# Mutational analysis of a minibinder designed against a halobacterial output domain

Target, a halobacterial output domain-containing protein: MTTESATRTYTTRAEAIQREIIDPIEASGEVTDARTAYNVEAIADEVLGDYAQGYACLVDADSFWWVVERHARPAEVRGGDR

Starting binder, 79 residues: GNELREIIREVERVLKRLRKKVKNSKSRYQVLKKVIKILRKIRRRIKRKARRLGVNPRRAKKKLKRQVWIFYRYVQRLN

A model of the two together, with the target as the first chain:
Amino acid sequence: MTTESATRTYTTRAEAIQREIIDPIEASGEVTDARTAYNVEAIADEVLGDYAQGYACLVDADSFWWVVERHARPAEVRGGDR
Amino acid sequence: GNELREIIREVERVLKRLRKKVKNSKSRYQVLKKVIKILRKIRRRIKRKARRLGVNPRRAKKKLKRQVWIFYRYVQRLN
């Protein structure tokens, strides 16, 4: 019964990034392309486990969004007005 | 000012119903696509209303993000 509360693990870091970081960011609707708007690799370093732990999201909702906002890219990366 | 809070309460009710639909659905993917579209419409409503009211939507956006994350993790755990 408690298996639903367990952290989901992923075979590859790329899959973990897509499912645990990119998908929630884009589903929130603030941006359409998470990689353009945020340094997704830096977010992954803070919130995912590594190979030895099995790639999994290790933080709760509030911590996740705090980390995401800390790694917002400058507007020039998104092709914004100069 | 309570109109943004009411939108968030509506989101909570809608997501609660959609959790049941995802749980009972043979096609989880199709339900998730509908949920994402609904959430994007609600985000636009929050943004538009905040601009019209001249208020900062920060708190309402934070609550929406929290609900999105909780919903998405619920769906992932159905495996």

The site was largely acidic. It comprised a helical stretch of the target from Glu15 to Ser28, a second from Ala61 to Glu69, and neighboring loops containing Arg8, Glu30 and Cys57. All structures and outcomes below were computed, and none was measured.

Mutations refer to the binder. Each design was made from, and compared with, the current lead. Initially this was the starting binder, which could not be placed reliably on the target.

## 1. R43Y

R43Y, in binder helix 2, left the ranking about the same. The binder had no dependable placement with either arginine or tyrosine, so there were no contacts to compare, and the mutation was dropped.

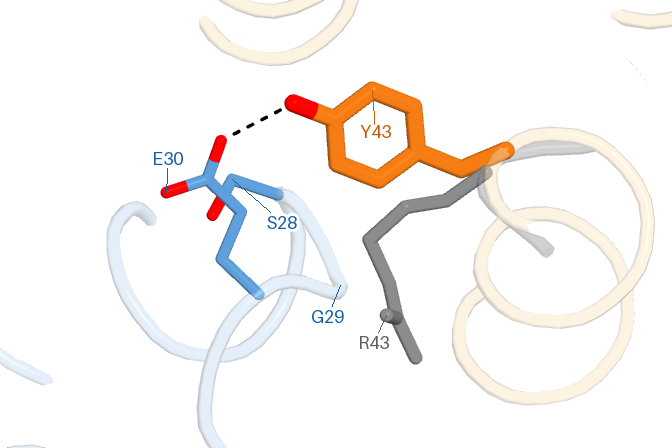
R43Y near target Ser28, Gly29 and Glu30, with the old side chain in gray, the new one in orange and target residues in blue. The close-ups each come from a single predicted structure, whose polar contacts are dashed; the text counts only contacts that most of the models share.

## 2. Q76M

Q76M, in binder helix 3, was predicted to be harmless but brought no gain. Exchanging a polar amide for a flexible hydrophobic side chain left the binding mode unresolved. The starting binder remained the current lead.

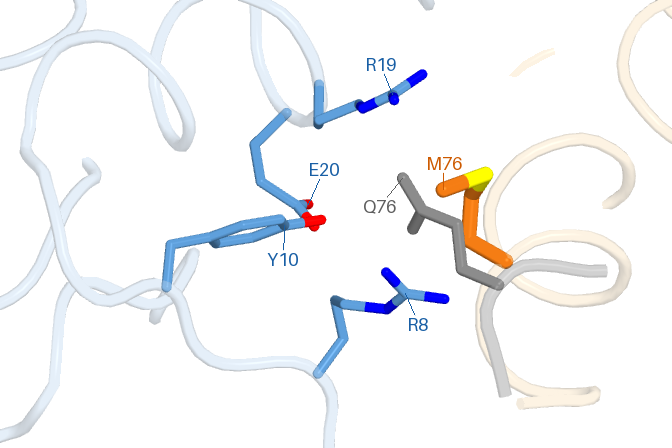
Q76M with target Arg8, Tyr10, Arg19 and Glu20.

## 3. L64N+Y72F+R73Q

This design ranked worse and was discarded. It made a leucine polar, removed a tyrosine hydroxyl and neutralized an arginine, all in helix 3. Neither it nor its parent docked convincingly, so contacts could not explain the decline.

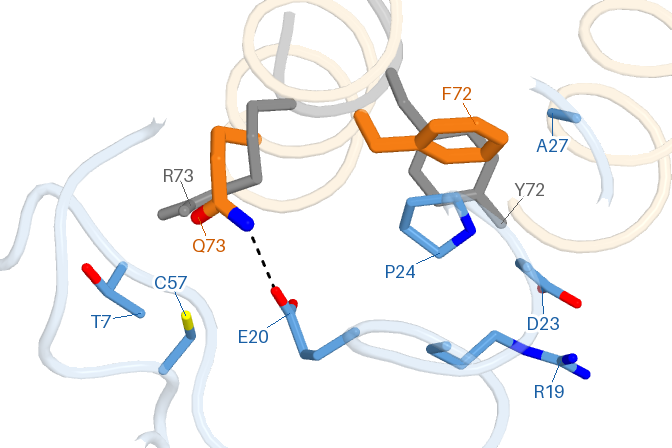
Y72F and R73Q with target Arg19, Glu20, Asp23, Pro24 and Ala27.

## 4. R73Q

R73Q alone was expected to enhance affinity greatly, and this design became the current lead. The binder now adopted a well-defined position, with its Gln73 hydrogen-bonded to target Glu20. A shorter, neutral hydrogen-bond donor apparently fitted here better than arginine, despite the acidic partner. The result also implied that L64N, Y72F or both had cancelled this benefit in design 3.

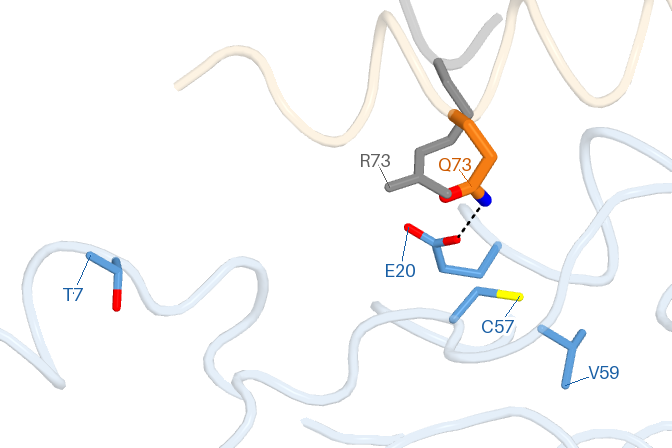
R73Q with target Thr7, Glu20, Cys57 and Val59.

## 5. R43S+R51N+Q76R

Predicted affinity was lower for R43S+R51N+Q76R, which was not kept. Binder Arg43 had hydrogen-bonded to the backbone of target Ala27 and Ser28 and rested against Ser28 and Gly29; serine retained only the Ser28 bond. Binder Gln76 had touched target Arg19 and bonded to its backbone, whereas arginine lay against Glu20 instead. Position 51, in helix 2, made no lasting contact with either side chain.

New contacts from binder Ile36 to target Ala27 and from binder Arg40 to the target's Glu26 backbone did not compensate. No single mutation could be blamed.

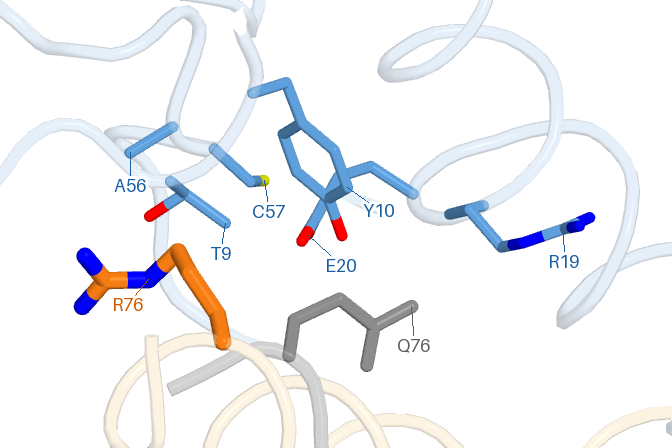
Q76R with target Tyr10, Arg19, Glu20 and Cys57.

## 6. N79Q

N79Q was predicted to be harmful and was rejected. Neither amide engaged the target consistently from this position at the binder's C-terminus. Elsewhere, binder Arg43 shifted from target Ala27 and Ser28 toward Gly29 and Glu30, and binder Ile36 met target Ala27. These distant changes offered no clear explanation.

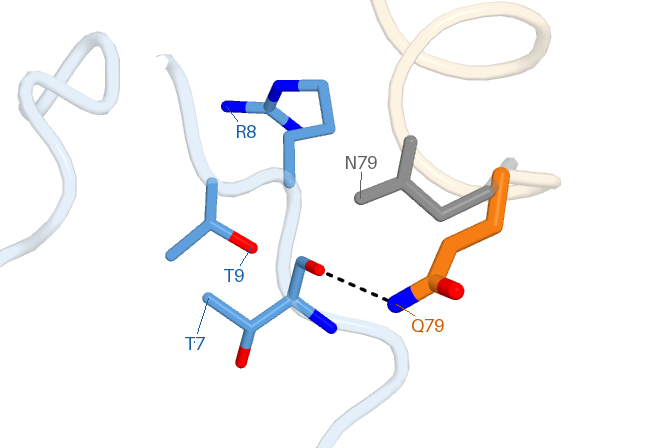
N79Q with target Thr7, Arg8 and Thr9.

## 7. L39M+R43V+K49R

The ranking was essentially unchanged by these helix 2 mutations, and the current lead stood. Binder Met39, like the leucine before it, only grazed target Ala27, and position 49 stayed out of contact. Binder Val43 still touched target Gly29 but could not form the arginine's side-chain hydrogen bonds.

Meanwhile, binder Ile36 reached target Ala27 and binder Lys61 formed a salt bridge with target Glu30. The bonds made by Arg43 thus seemed dispensable, or at least replaceable.

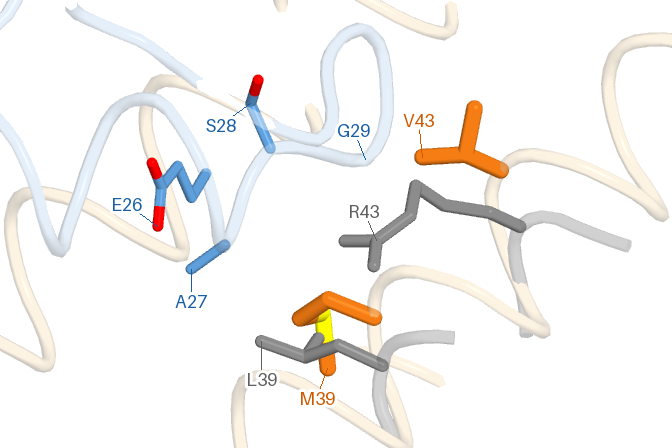
R43V and L39M with target Glu26, Ala27, Ser28 and Gly29.

## 8. R66Q

With R66Q, the binder was predicted to bind far more weakly. Its Arg66, in helix 3, had formed a salt bridge with target Asp62, and with glutamine there the complex could no longer be modelled with confidence. The same exchange had helped at position 73, but here it removed a charge pair that probably anchored the helix. Arg66 was retained.

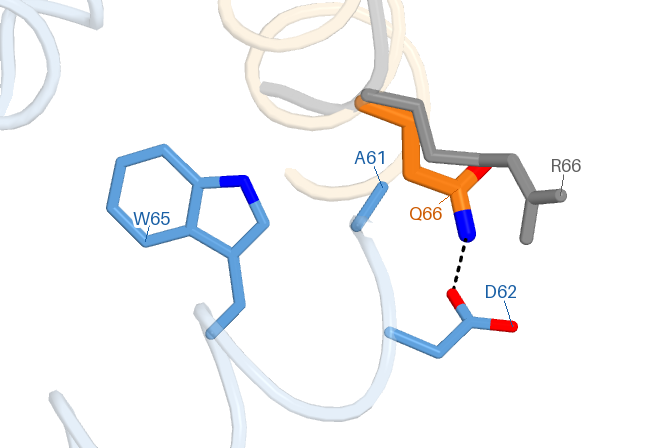
R66Q with target Ala61, Asp62 and Trp65.

## 9. K65R+W69F

K65R+W69F ranked better and became the current lead. Binder Trp69 had sat against target Val59, Asp60, Ala61, Phe64 and Trp65; phenylalanine kept this seat but exchanged Val59 for Cys57. Binder Arg65 preserved the lysine's packing and backbone hydrogen bond with target Trp65, along with its salt bridge to target Glu69, but lost the bridge to Glu30.

Binder Arg77 also gained a salt bridge with target Glu20, and binder Val68 met target Ser28, whose backbone bond to binder Arg43 was lost. The smaller ring may have let helix 3 settle more closely, although the mutations were not tested separately.

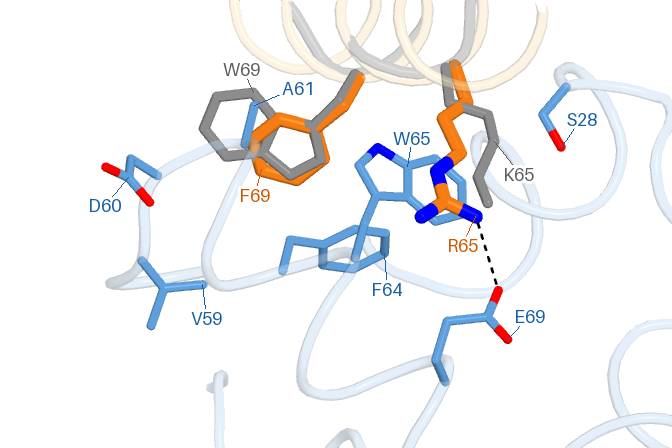
W69F and K65R with target Val59, Asp60, Ala61, Phe64, Trp65 and Glu69.

## 10. L39I+R77N

This pair was predicted to be harmless, with no advantage, and was not adopted. The contact at binder position 39 moved from target Ala27 to Ser28. Binder Asn77 gave up the arginine's salt bridge with target Glu20 and hydrogen-bonded to the target's Arg8 backbone, while binder Arg65 picked up a bridge to target Glu30. Gains and losses may have balanced.

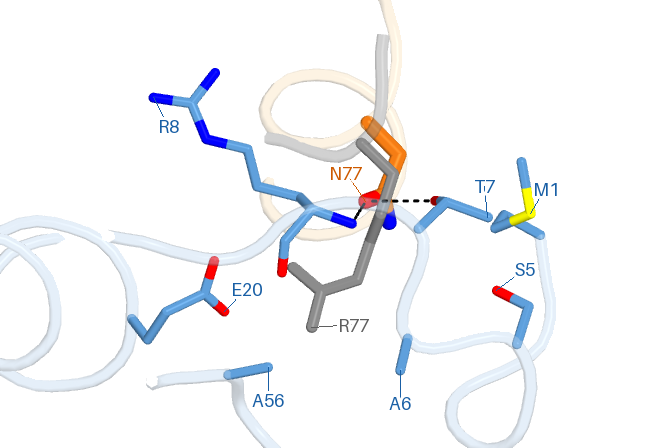
R77N with target Thr7, Arg8, Glu20 and Ala56.

## 11. I36V

I36V was expected to enhance affinity and was carried forward. Removing a methylene group in helix 2 reduced the packing against target Ala27 to a light touch. The contacts did not account for the gain, though the smaller side chain may have eased the helix's approach.

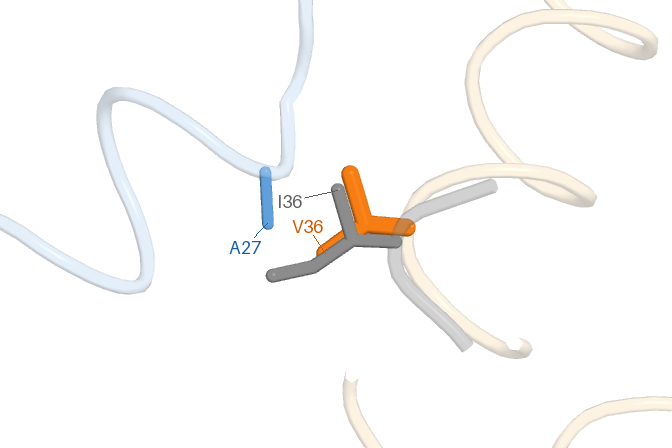
I36V beside target Ala27.

## 12. L64M+I70N+Q76L

Predicted affinity was higher for L64M+I70N+Q76L, which took over as the current lead. Binder Leu76 lost the glutamine's hydrogen bond to the target's Arg19 backbone but lay against both Arg19 and Glu20, whose aliphatic segments can accommodate a nonpolar neighbor. Binder Met64 lost the leucine's faint contact with target Ser28, and binder position 70 still only brushed target Ala61.

In helix 2, binder Tyr29 gained contact with target Arg19, and binder Val36 with target Asp23 and Glu26. Binder Val68 drew back from target Pro24 and Ala27. Leu76 was a plausible contributor, but its effect was not isolated.

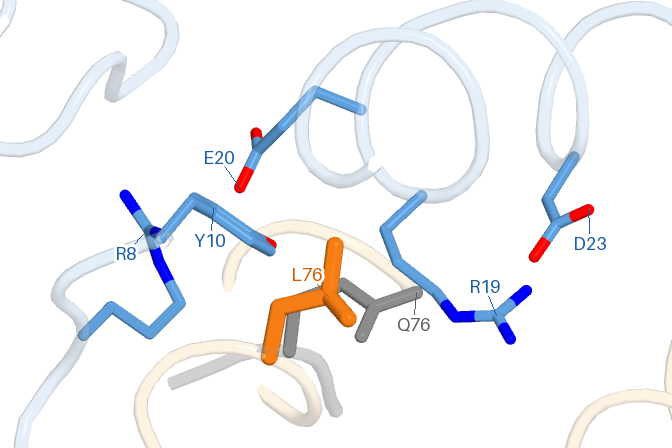
Q76L with target Arg8, Tyr10, Arg19, Glu20 and Asp23.

## 13. V68A+Q73R+R77E

These helix 3 mutations ranked far worse and were discarded. Binder Ala68 lost the valine's marginal contacts. Restoring binder Arg73 removed the hydrogen bond to target Glu20 and placed a positive charge near target Arg8, a repulsion that may also have hindered the starting binder. Binder Glu77 paired with target Arg8 but surrendered the arginine's links to Glu20 and the Cys57 backbone.

Binder Phe69 also lost target Cys57 and Asp60, and binder Leu76 lost target Glu20, although binder Lys61 reached target Glu30. The pattern suggested that helix 3 had loosened.

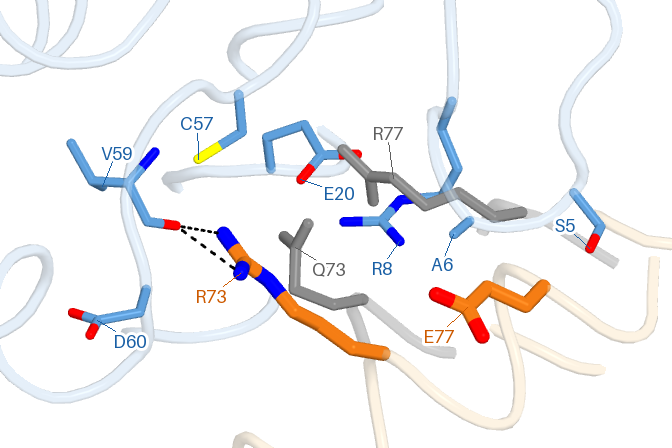
R77E and Q73R with target Arg8, Glu20, Cys57, Val59 and Asp60.

## 14. F69V

F69V was expected to reduce affinity sharply and was rejected. The binder's Phe69 ring had nestled among target Cys57, Asp60, Ala61, Phe64 and Trp65, and with valine no reliable complex emerged. Since both tryptophan and phenylalanine had supported docking, valine was probably too small to fill this partly aromatic site.

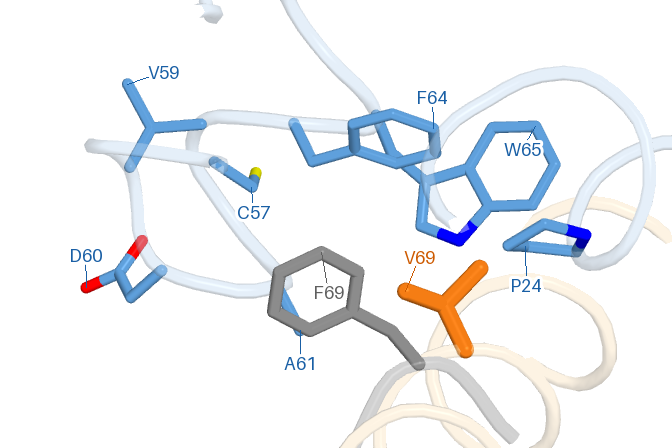
F69V with target Cys57, Asp60, Ala61, Phe64 and Trp65.

## 15. R66L+L76K+R77I

This design was predicted to bind much more weakly, leaving the current lead in place. Binder Leu66 touched target Ala61 and Asp62 but could not form the Asp62 salt bridge. Binder Lys76 gained a bridge to target Glu20 while losing contact with Arg19. Binder Ile77 merely skimmed target Arg8, giving up the bonds to Glu20 and Cys57.

A new contact between binder Lys61 and target Glu30 did not offset these losses. The outcome agreed with design 8 on the value of Arg66, although all three mutations could have contributed.

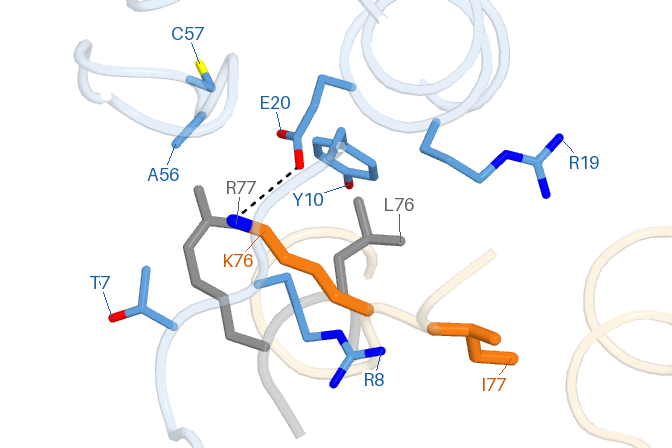
L76K and R77I with target Arg8, Tyr10, Arg19, Glu20 and Cys57.

## 16. Y29Q+R65F+R77H

Y29Q+R65F+R77H was predicted to be very harmful and was not kept. The binder lost its defined placement, and with it the contacts of its Tyr29 with target Arg19, its Arg65 with target Trp65 and Glu69, and its Arg77 with target Glu20 and Cys57. Replacing both arginines with largely uncharged rings plausibly cost attraction to the acidic surface, but the individual effects were unresolved.

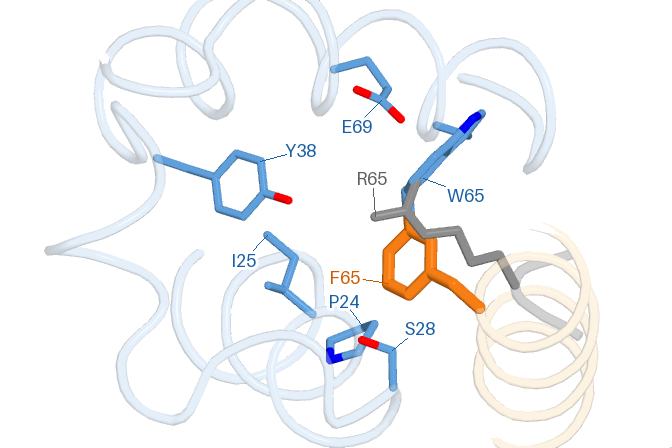
R65F with target Pro24, Ser28, Tyr38, Trp65 and Glu69.

## The final binder

Design 12 was the best overall. It carried I36V+L64M+K65R+W69F+I70N+R73Q+Q76L, ranked far better than the starting binder and had a confidently predicted interface.

Final sequence: GNELREIIREVERVLKRLRKKVKNSKSRYQVLKKVVKILRKIRRRIKRKARRLGVNPRRAKKKMRRQVFNFYQYVLRLN

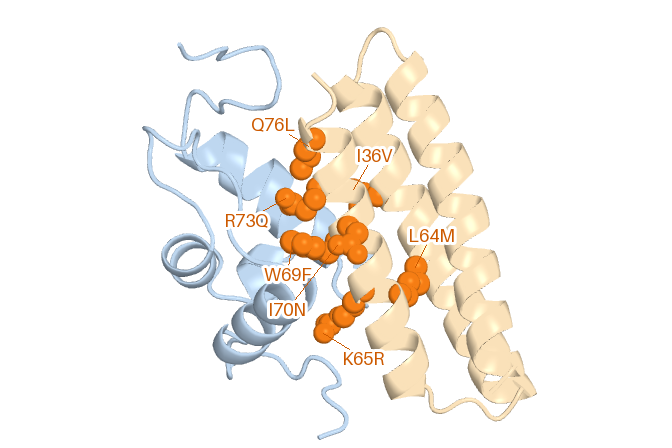
The final complex, with the target in pale blue, the binder in pale orange and side chains that differ from the start as orange spheres.

## What the predictions favored at this site

Binder helix 3 carried the core of the interface, and single mutations gave the clearest evidence at three of its positions. The predictions favored an aromatic ring at 69, seated by target Phe64 and Trp65, arginine at 66 to pair with target Asp62, and neutral glutamine at 73 to hydrogen-bond with target Glu20.

Combined mutations gave weaker support for a basic residue at binder position 65, facing target Trp65 and Glu69, and for leucine at 76, against target Arg19 and Glu20. Binder Arg77 linked target Glu20 and Cys57, though asparagine was tolerated in one combination. Binder Tyr72 covered target Asp23, Pro24 and Ala27 but was never varied alone.

Helix 2 supplied a flanking surface, where valine was preferred to isoleucine at 36. In the final model, binder Tyr29, Leu39 and Arg40 met target Arg19, Ala27 and Glu26, respectively, while binder Arg43 and Lys47 paired with target Glu30. Positions 39 and 43 appeared comparatively permissive.

The predictions argued against a small side chain at binder position 69, loss of the charge at 66, and arginine at 73, close to target Arg8. Although the target was acidic, positive charge was favored only at particular positions, and a new salt bridge did not by itself ensure higher predicted affinity.